# Reading the Interface of a MobC Minibinder

## The target and its site

Our target is MobC, a plasmid mobilization relaxosome protein from Enterobacterales, shown here possibly as just one domain. Relaxosome proteins help prepare plasmid DNA for transfer between bacteria.

Target sequence: MARPTKTESEKLTERVAFRVTLATKNEYELRLAQSGLSKSDFFRECVMTDRTEIIVPAPVTGDMRESLRLLSNIANNCNQIAHALNIANQAGLISDALVETVLSKVSALLETAKSQRK

The site is almost entirely helical. One stretch runs from target M64 to N89, and a second from V99 to Q116, with R117 just beyond. Much of the surface is greasy: L70, L71, I74, I81, L85, V106, L109 and L110. Polar and charged groups sit among these, including S67, N73, N77, N89, E100, K114 and R117.

The binder is a small helical protein of 85 residues, and its second and third helices supply most of the contacts.

Starting binder sequence: SKSFEELLAKAKELLSQSPPNKDEVIELREDILEKIKKFIEKIKNTKSKAEKKKLVASFAGELNKIAAKLLDSFIKKMEKKAKKS

Co-folded model of the target and the binder:
Amino acid sequence: MARPTKTESEKLTERVAFRVTLATKNEYELRLAQSGLSKSDFFRECVMTDRTEIIVPAPVTGDMRESLRLLSNIANNCNQIAHALNIANQAGLISDALVETVLSKVSALLETAKSQRK
Amino acid sequence: SKSFEELLAKAKELLSQSPPNKDEVIELREDILEKIKKFIEKIKNTKSKAEKKKLVASFAGELNKIAAKLLDSFIKKMEKKAKKS
């Protein structure tokens, strides 16, 4: 269970700030405490890691569930591609090999999306 | 191809629907993937390392904006359903 230390792998340069209700803050603090993570690491894990279950509370119609699943997949794809692009860009590693790999994966995803059309 | 502003507007429109129209969600996904594909082809043909770096940073930022809009909507929908429990 080896993890790189955050002091050497990343610089924290950005700030996220917004207001929430007291109930939401209390729930956040509870989950943060249960995680054992720092605020920054907790936020990063929630945003950058595609945890497997977006729990839709209460049963929704099949059409609603499918549409929400598709929208969630779009958001996850955008975040993952943006993350990979940023890492490669900061390292100066936008190579021809990386470009071809990304094109291949995007083309495969596009084929899948088109096959879902009727 | 559609601009990022058009894609964000479409995402917002779909998120206001109940349920979002499935075919239009699939079209949004295709439009975003096509835009990514065309961007990567543009980067493939860009020789200036400095220009690549600027283009990649800008494009990744726009992708993050789309993802943030979609995630914000999920939070709002979850809050509405919690009120019914």
């Amino acid at each position: 269970m080896a993890r790189p230390t955050k002091t050497e792998s990343e610089k924290l340069t950005e700030r996220v700030a917004f207001r929430v209700t007291l109930a939401t803050k209390n729930e956040y603090e509870l989950r943060l405490a249960q995680s054992g993570l720092s605020k920054s690491d907790f936020f990063r894990e929630c945003v950058m890691t595609d945890r497997t279950e977006i729990i839709v509370p209460a049963p929704v119609t099949g059409d609603m569930r499918e549409s929400l699943r598709l929208l969630s997949n779009i958001a996850n794809n955008c975040n993952q591609i943006a993350h990979a692009l940023n890492i490669a860009n900061q390292a100066g590693l936008i190579s021809d090999a990386l470009v071809e790999t990304v094109l291949s994966k995007v083309s495969a995803l596009l084929e899948t999306a088109k096959s879902q059309r009727k | 191809s559609k601009s990022f502003e058009e894609l964000l507007a479409k995402a917002k429109e779909l998120l206001s629907q109940s349920p979002p129209n499935k075919d239009e969600v699939i079209e949004l996904r295709e439009d975003i993937l096509e835009k990514i594909k065309k961007f990567i082809e543009k980067i493939k043909n860009t020789k200036s390392k400095a220009e690549k770096k600027k283009l990649v940073a800008s494009f990744a930022g726009e992708l993050n904006k789309i993802a943030a809009k979609l995630l914000d909507s999920f939070i709002k929908k979850m809050e509405k359903k919690a009120k019914k429990s």

In this first template, binder V25, L33, I36 and I40 on helix 2 and V56, L63 and L70 on helix 3 meet the greasy surface. Binder K22 pairs with target E66, E30 with R117, and K44 with E100. The backbone of binder P20 hydrogen-bonds to S67, and that of K53 to N89.

Everything that follows, poses and affinity changes alike, is a computer model's prediction; none of it has been measured.

## Helix 2 beside A113 and R117

We begin with the mutation E30L, in the middle of binder helix 2. This mutant is expected to enhance affinity, and it becomes the template. E30 has a salt bridge with target R117 and also touches L110, A113 and K114. L30 gives up the salt bridge and rests against A113 and K114. A plausible reason is that a nonpolar side chain suits this patch better than a charged one, even at the price of an ion pair.

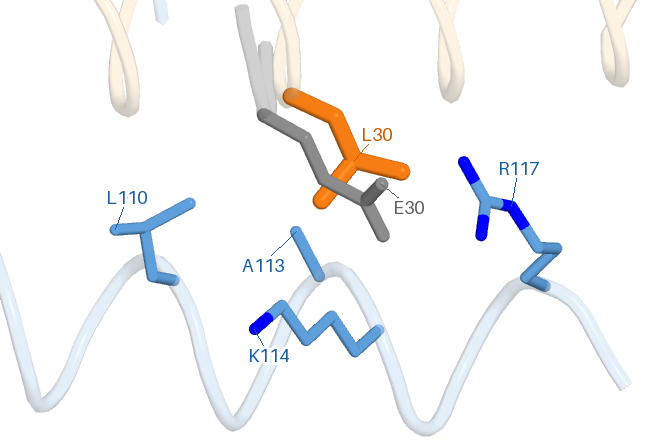
Close-up of E30L, with the old side chain in gray, the new one in orange, and target residues L110, A113, K114 and R117 in blue. Dashes in these pictures mark polar contacts in a single prediction; only those that persist from model to model count as bonds in the text.

The next mutation is E79S, near the end of binder helix 3. Affinity is expected to stay about the same, so the template stands. Neither E79 nor S79 makes a steady contact with the target, which probably explains why losing the charge matters so little. The small shifts elsewhere, such as binder L30 now reaching R117, don't add up to a predicted gain.

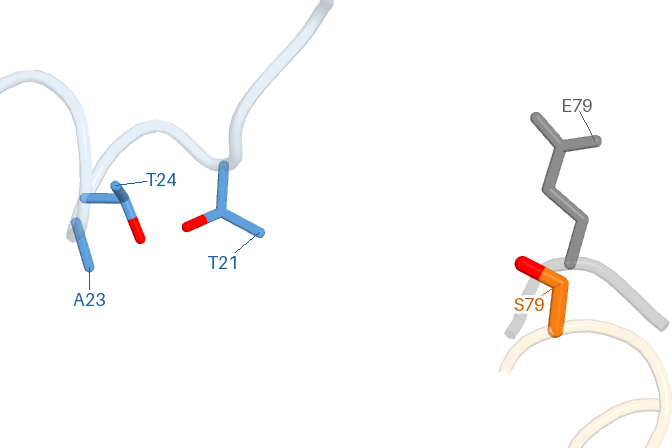
Close-up of E79S, with target residues T21, A23 and T24.

Back on helix 2, the mutation is E34Q. Again, hardly any change in affinity is expected, and the template is kept. Both side chains lie against target L110. Glutamine is close to glutamate in size but carries no charge, so the charge itself seems to count for little here.

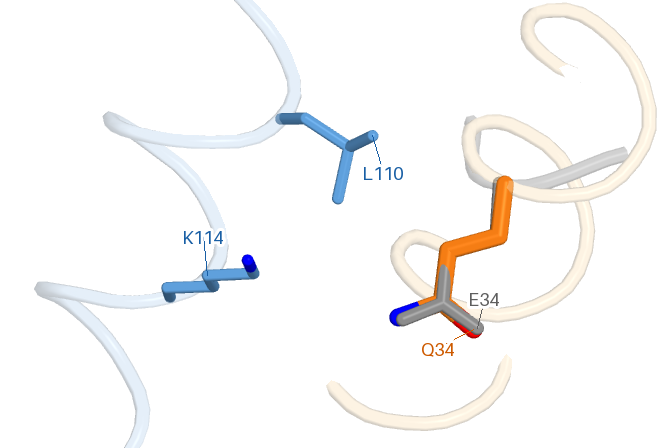
Close-up of E34Q, with target residues L110 and K114.

## The L109–L110 ridge and the N89 corner

Now two mutations arrive together: L33N on helix 2 and K53R at the start of helix 3. This mutant is expected to reduce affinity, and the template stays. Binder L33 sits on target L109 and L110; N33 keeps only L110. R53 retains everything K53 had at N89, including the hydrogen bond from its backbone. The shorter, polar asparagine may cover the leucines poorly, though the pair alone can't prove which mutation is to blame.

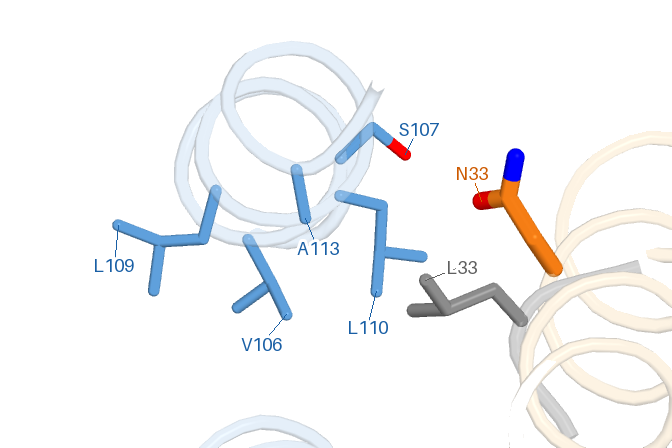
Close-up of L33N, with target residues V106, S107, L109, L110 and A113.

Another pair follows, E34V with V56L. It is expected to leave affinity roughly unchanged, so neither mutation is carried forward. V34 only grazes L110, where E34 had a firmer contact. On helix 3, L56 holds the same target neighbors as V56: L85, N89 and I94. Leucine is only a little larger than valine and just as greasy, which fits the preserved contacts.

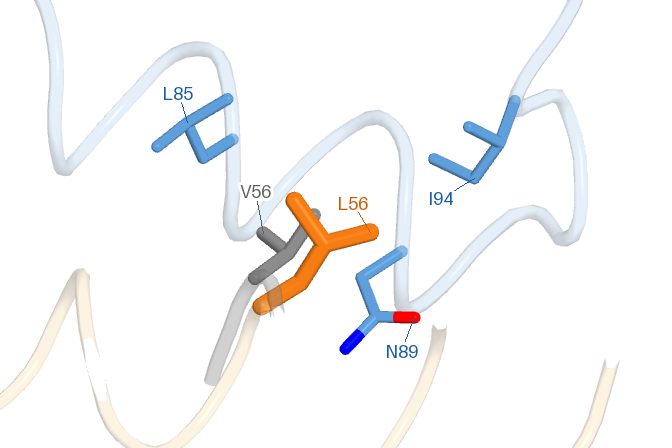
Close-up of V56L, with target residues L85, N89 and I94.

## The loop and helix 2 together

The next mutant combines P19N, in the loop before helix 2, with L30E, which restores the original residue at position 30. It is expected to reduce affinity, and L30 stays in the template. E30 regains its salt bridge with R117 but loses K114, while N19 no longer holds target M64 as P19 did. Our first comparison already showed glutamate as the weaker choice at position 30, so the reversal likely accounts for some of the loss. The share due to P19N remains unknown.

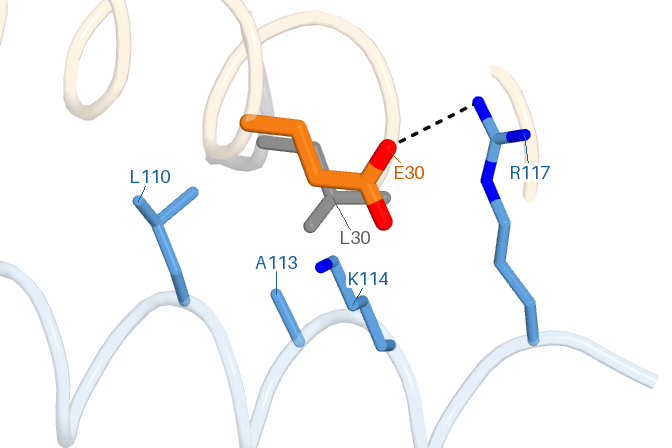
Close-up of L30E, with target residues L110, A113, K114 and R117.

## The L85–I94 pocket and the face of helix 3

On helix 3 we now have V56Y and L63F together. This mutant is also expected to reduce affinity, leaving the template as it was. Y56 keeps L85 and I94 but swaps N89 for A88, and F63 keeps C78, I81 and A82. Nearby, the K53 backbone loses its hydrogen bond to N89. Two bulkier aromatic rings may crowd this face, but the pairing doesn't tell us whether one or both do the harm.

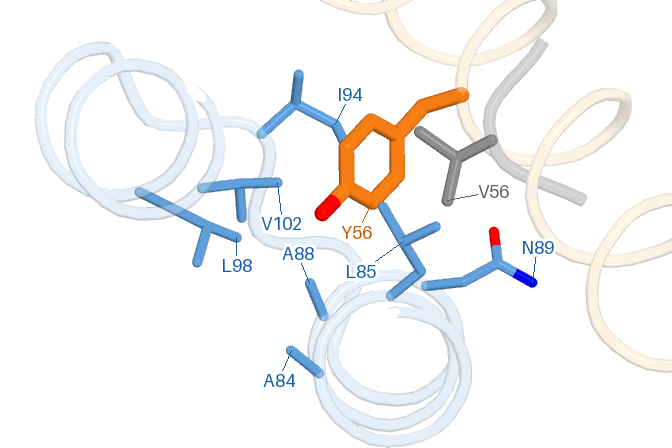
Close-up of V56Y, with target residues A84, L85, A88, N89, I94, L98 and V102.

Next comes N64H, on the same helix. Affinity is expected to hold steady, and N64 remains. The asparagine makes only slight contact with target N79, A82 and N86; the histidine makes equally slight contact with N79 and A82. A position this lightly engaged probably has little to lose.

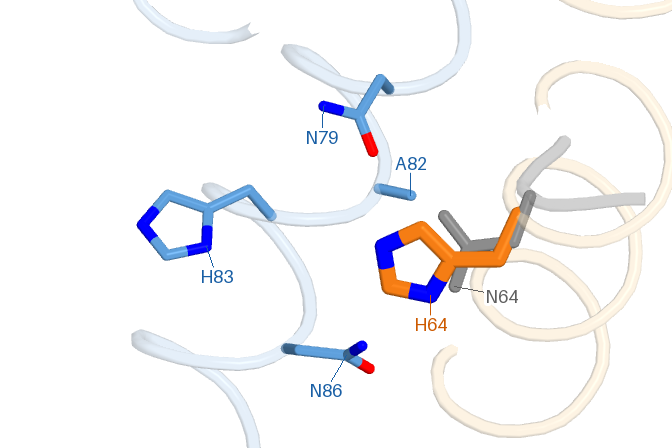
Close-up of N64H, with target residues N79, A82, H83 and N86.

The following mutant carries I26P on helix 2 and L70M on helix 3. It is expected to reduce affinity greatly, and the template is unchanged. Before mutation, binder I26 touches Q116 and R117, and binder L70 touches I74 and A75. Afterward the model can't place the binder reliably, so there are no trustworthy new contacts to compare. Proline is a well-known helix breaker and is the likelier culprit, although L70M was not tested separately.

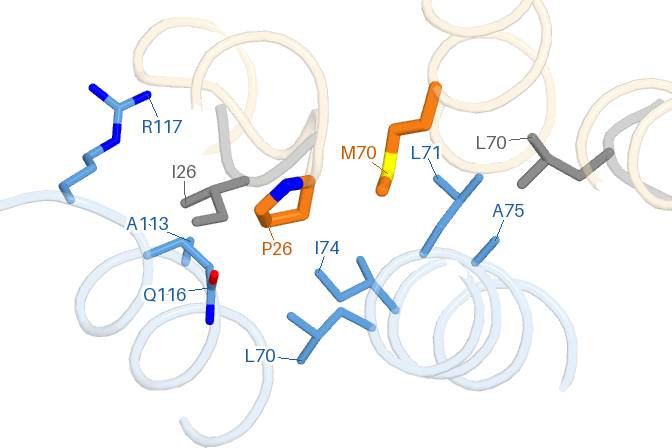
Close-up of I26P and L70M, with target residues L70, L71, I74, A75, A113, Q116 and R117.

## Back to the R117 end, and along helix 3

At position 30 we meet tryptophan: L30W, together with I75G on helix 3. Affinity is expected to come out about even, so L30 stays. W30 spreads over L110, A113, K114 and R117, a wider reach than leucine's. But binder L15, P20 and I32 lose contacts with target L71, M64 and I74. Those losses may offset what the larger ring gains. Residue 75 has no steady target contact in either form.

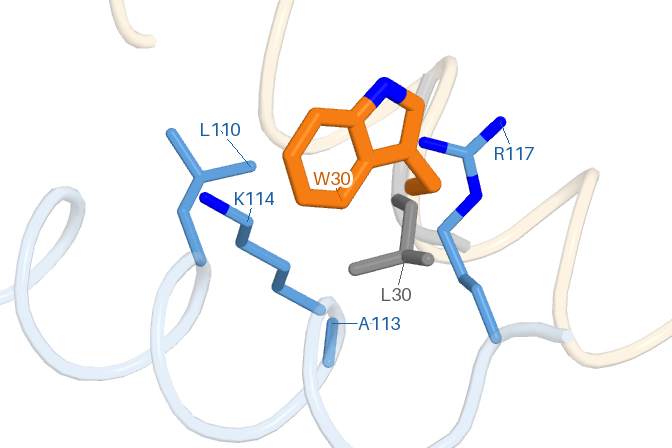
Close-up of L30W, with target residues L110, A113, K114 and R117.

The pair E34K and M78F comes next, and it too is expected to make little difference to affinity. The template is kept. K34 still lies against L110, but its positive charge now sits near the positive R117, normally an unfavorable arrangement. Any penalty seems small or is masked by the partner mutation. Neither M78 nor F78 has a steady target contact in this comparison.

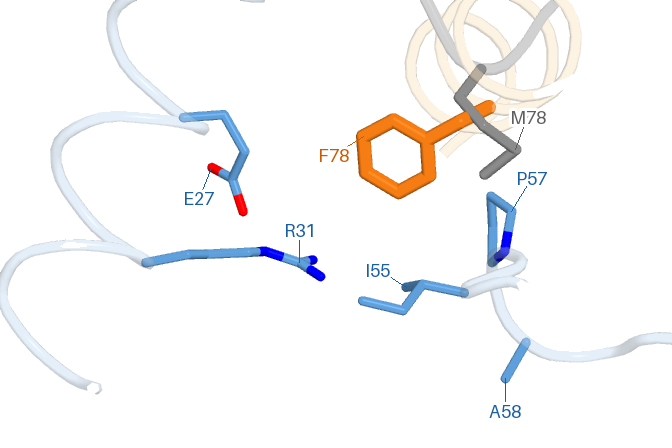
Close-up of M78F, with target residues E27, R31, I55, P57 and A58.

With L63A, a central helix 3 leucine is cut back to alanine. Perhaps surprisingly, affinity is expected to be nearly unaffected, and L63 stays in place. L63 touches C78, I81 and A82, while the smaller A63 reaches only C78. Binder F59 picks up a contact with I81, which may make up for part of the lost surface.

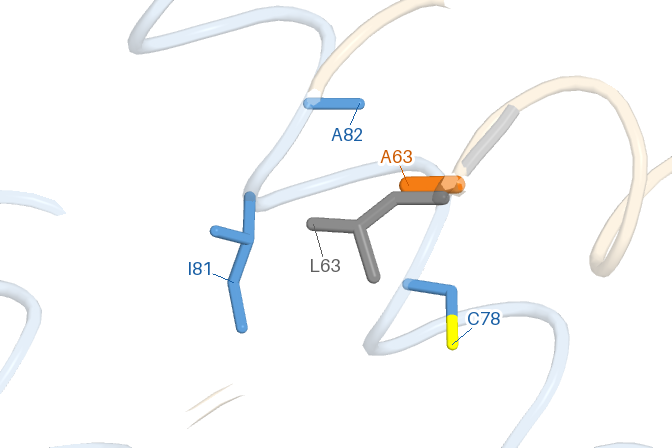
Close-up of L63A, with target residues C78, I81 and A82.

## The N77 notch on helix 2

We return to position 33 with L33I, joined by K22N near the start of helix 2. The mutant is expected to reduce affinity, so both original residues remain. I33 keeps L109 and L110. N22 exchanges K22's contact with the acidic E66 for a hydrogen bond to S67. Meanwhile binder L30 loses A113 and K114, a nonpolar loss that may contribute. The two mutations can't be separated here.

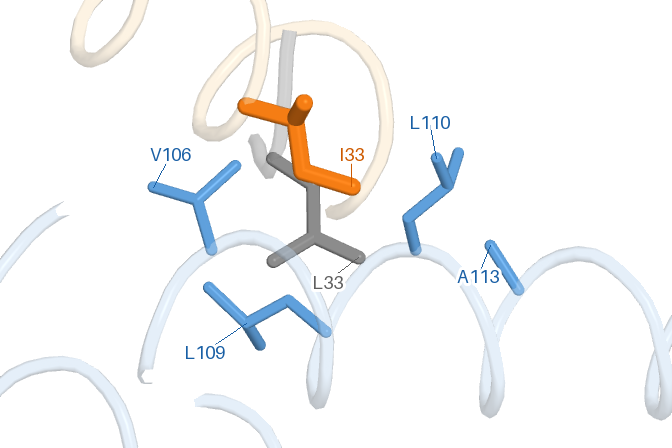
Close-up of L33I, with target residues V106, L109, L110 and A113.

Now the same position takes tyrosine, L33Y, as a single mutation. This mutant is expected to enhance affinity, and Y33 joins L30 in the template. The tyrosine keeps L109 and L110, and adds contact and a hydrogen bond with target N77. An aromatic ring with a polar hydroxyl seems well matched to a spot where leucines lie next to an asparagine.

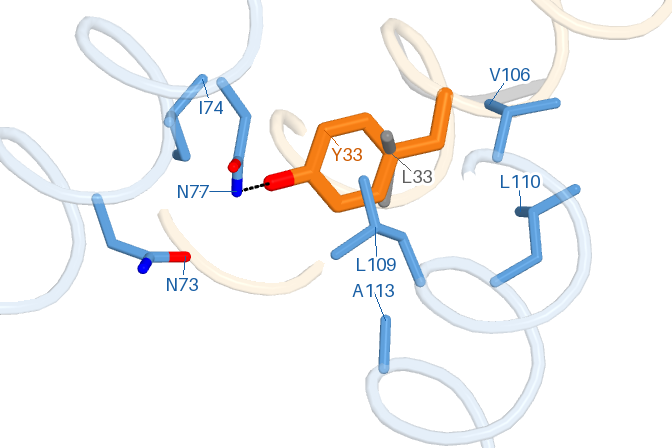
Close-up of L33Y, with target residues N73, I74, N77, V106, L109, L110 and A113.

## Helix 3, from N89 to its far end

K53R now appears alone. Affinity is expected to remain about level, and K53 stays. The contact with N89 and the backbone hydrogen bond to it both persist. Because that bond comes from the binder's backbone, a swap between two positively charged side chains need not disturb it.

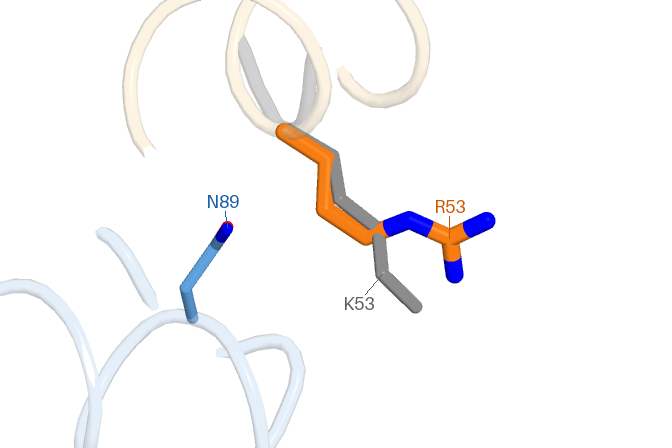
Close-up of K53R, with target residue N89.

Farther along the helix, I66M and K81L come as a pair. The mutant is expected to enhance affinity, and both mutations enter the template. I66 has no steady target contact, whereas M66 reaches C78. K81 touches V60; L81 leaves it and just brushes target L68. On helix 2, the side chain of R29 gains a hydrogen bond to the backbone of target L70. Methionine's longer nonpolar side chain may help at C78, but the credit can't be divided between the two mutations.

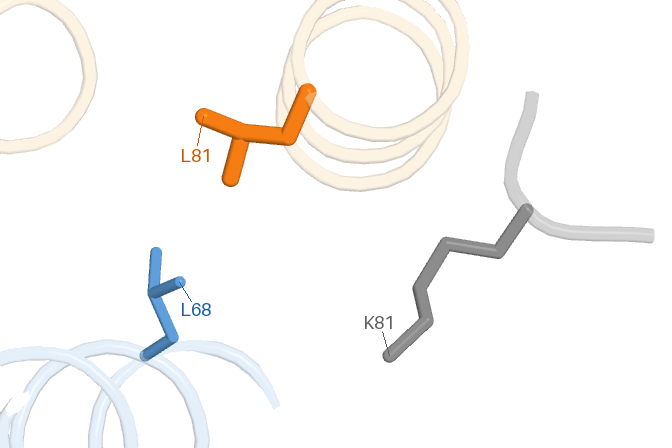
Close-up of K81L, with the old binder laid onto the new pose and target residue L68.

## Helix 2 once more

The mutation Y33M tests the tyrosine in the current template. It is expected to reduce affinity greatly, so Y33 stays. M33 still touches N77, L109 and L110, but the hydrogen bond to N77 is gone, and R29 loses its hydrogen bonds to target L70 and N73. Methionine is nonpolar and has no hydroxyl to replace tyrosine's, so greasy contact alone appears insufficient here.

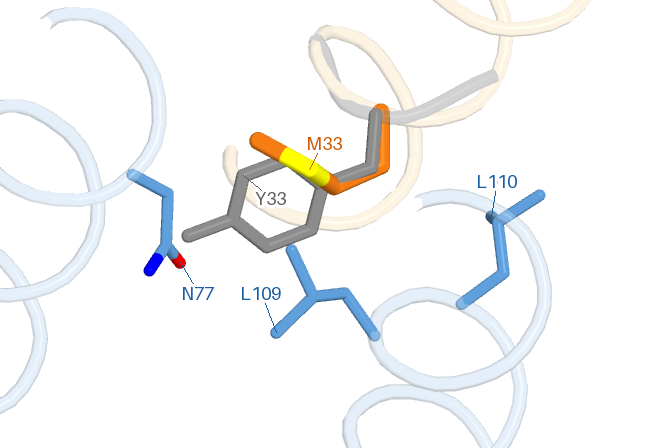
Close-up of Y33M, with the old binder laid onto the new pose and target residues N77, L109 and L110.

One turn on, we have K37R. Affinity is expected to change very little, and K37 is retained. The lysine touches L103, V106 and L110; the arginine keeps only L110. Both carry a positive charge, which may be why the swap is tolerated, though the contacts alone would suggest some loss.

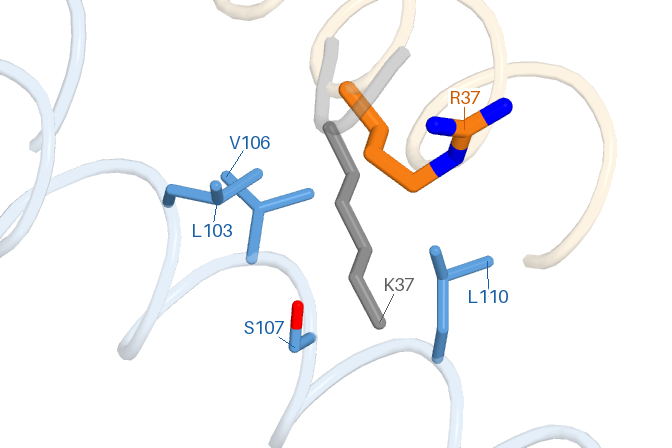
Close-up of K37R, with target residues L103, V106, S107 and L110.

Finally, I32V shortens a greasy side chain on helix 2. Affinity is expected to be essentially unchanged, and I32 remains. Both residues rest against target I74, so the slightly smaller valine seems to do the same job.

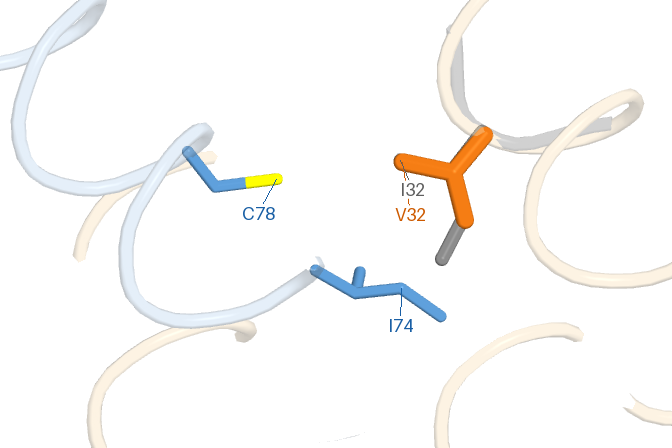
Close-up of I32V, with the old binder laid onto the new pose and target residues I74 and C78.

## What this target wants

The best design is therefore the template carrying E30L, L33Y, I66M and K81L. Its affinity is predicted to be far better than the starting binder's.

Final binder sequence: SKSFEELLAKAKELLSQSPPNKDEVIELRLDIYEKIKKFIEKIKNTKSKAEKKKLVASFAGELNKMAAKLLDSFIKKMEKLAKKS

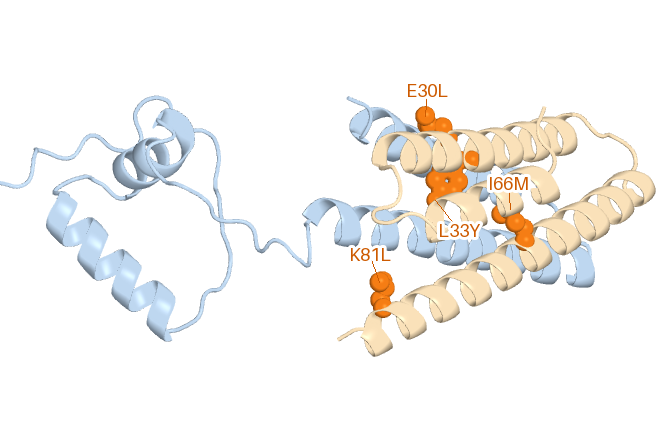
The whole final complex, with the target in pale blue, the binder in pale orange, and the side chains that differ from the start as orange spheres.

The predictions favor a binder whose helix 2 lies along the greasy groove and answers its few polar groups precisely. Position 33 carries the clearest lesson. It wants tyrosine, which covers L109 and L110 while hydrogen-bonding to N77. Methionine there is predicted to be much weaker, and asparagine and isoleucine also fare badly, though each of those came with a second mutation.

Position 30 favors a nonpolar side chain against A113 and K114. Leucine is predicted to beat glutamate despite the lost salt bridge, and tryptophan, tested with I75G, offers no further gain. Position 26 should keep a residue that suits a helix; proline is best avoided, with the caution that L70M was present too.

On helix 3, valine at position 56 fits beside L85, N89 and I94, and leucine looks acceptable. Large aromatics at 56 and 63 together are discouraged. Position 63 tolerates even alanine. Methionine at 66 and leucine at 81 are favored as a pair, with their separate worth unresolved. At 53, lysine and arginine serve equally, since the backbone makes the bond to N89.

In the loop and at the start of helix 2, P19 and K22 are sensible to keep, but the evidence is mixed with other mutations. Positions 32, 34, 37, 64 and 79 look forgiving of the changes tried, so they offer room for adjustment rather than an obvious route to tighter predicted binding.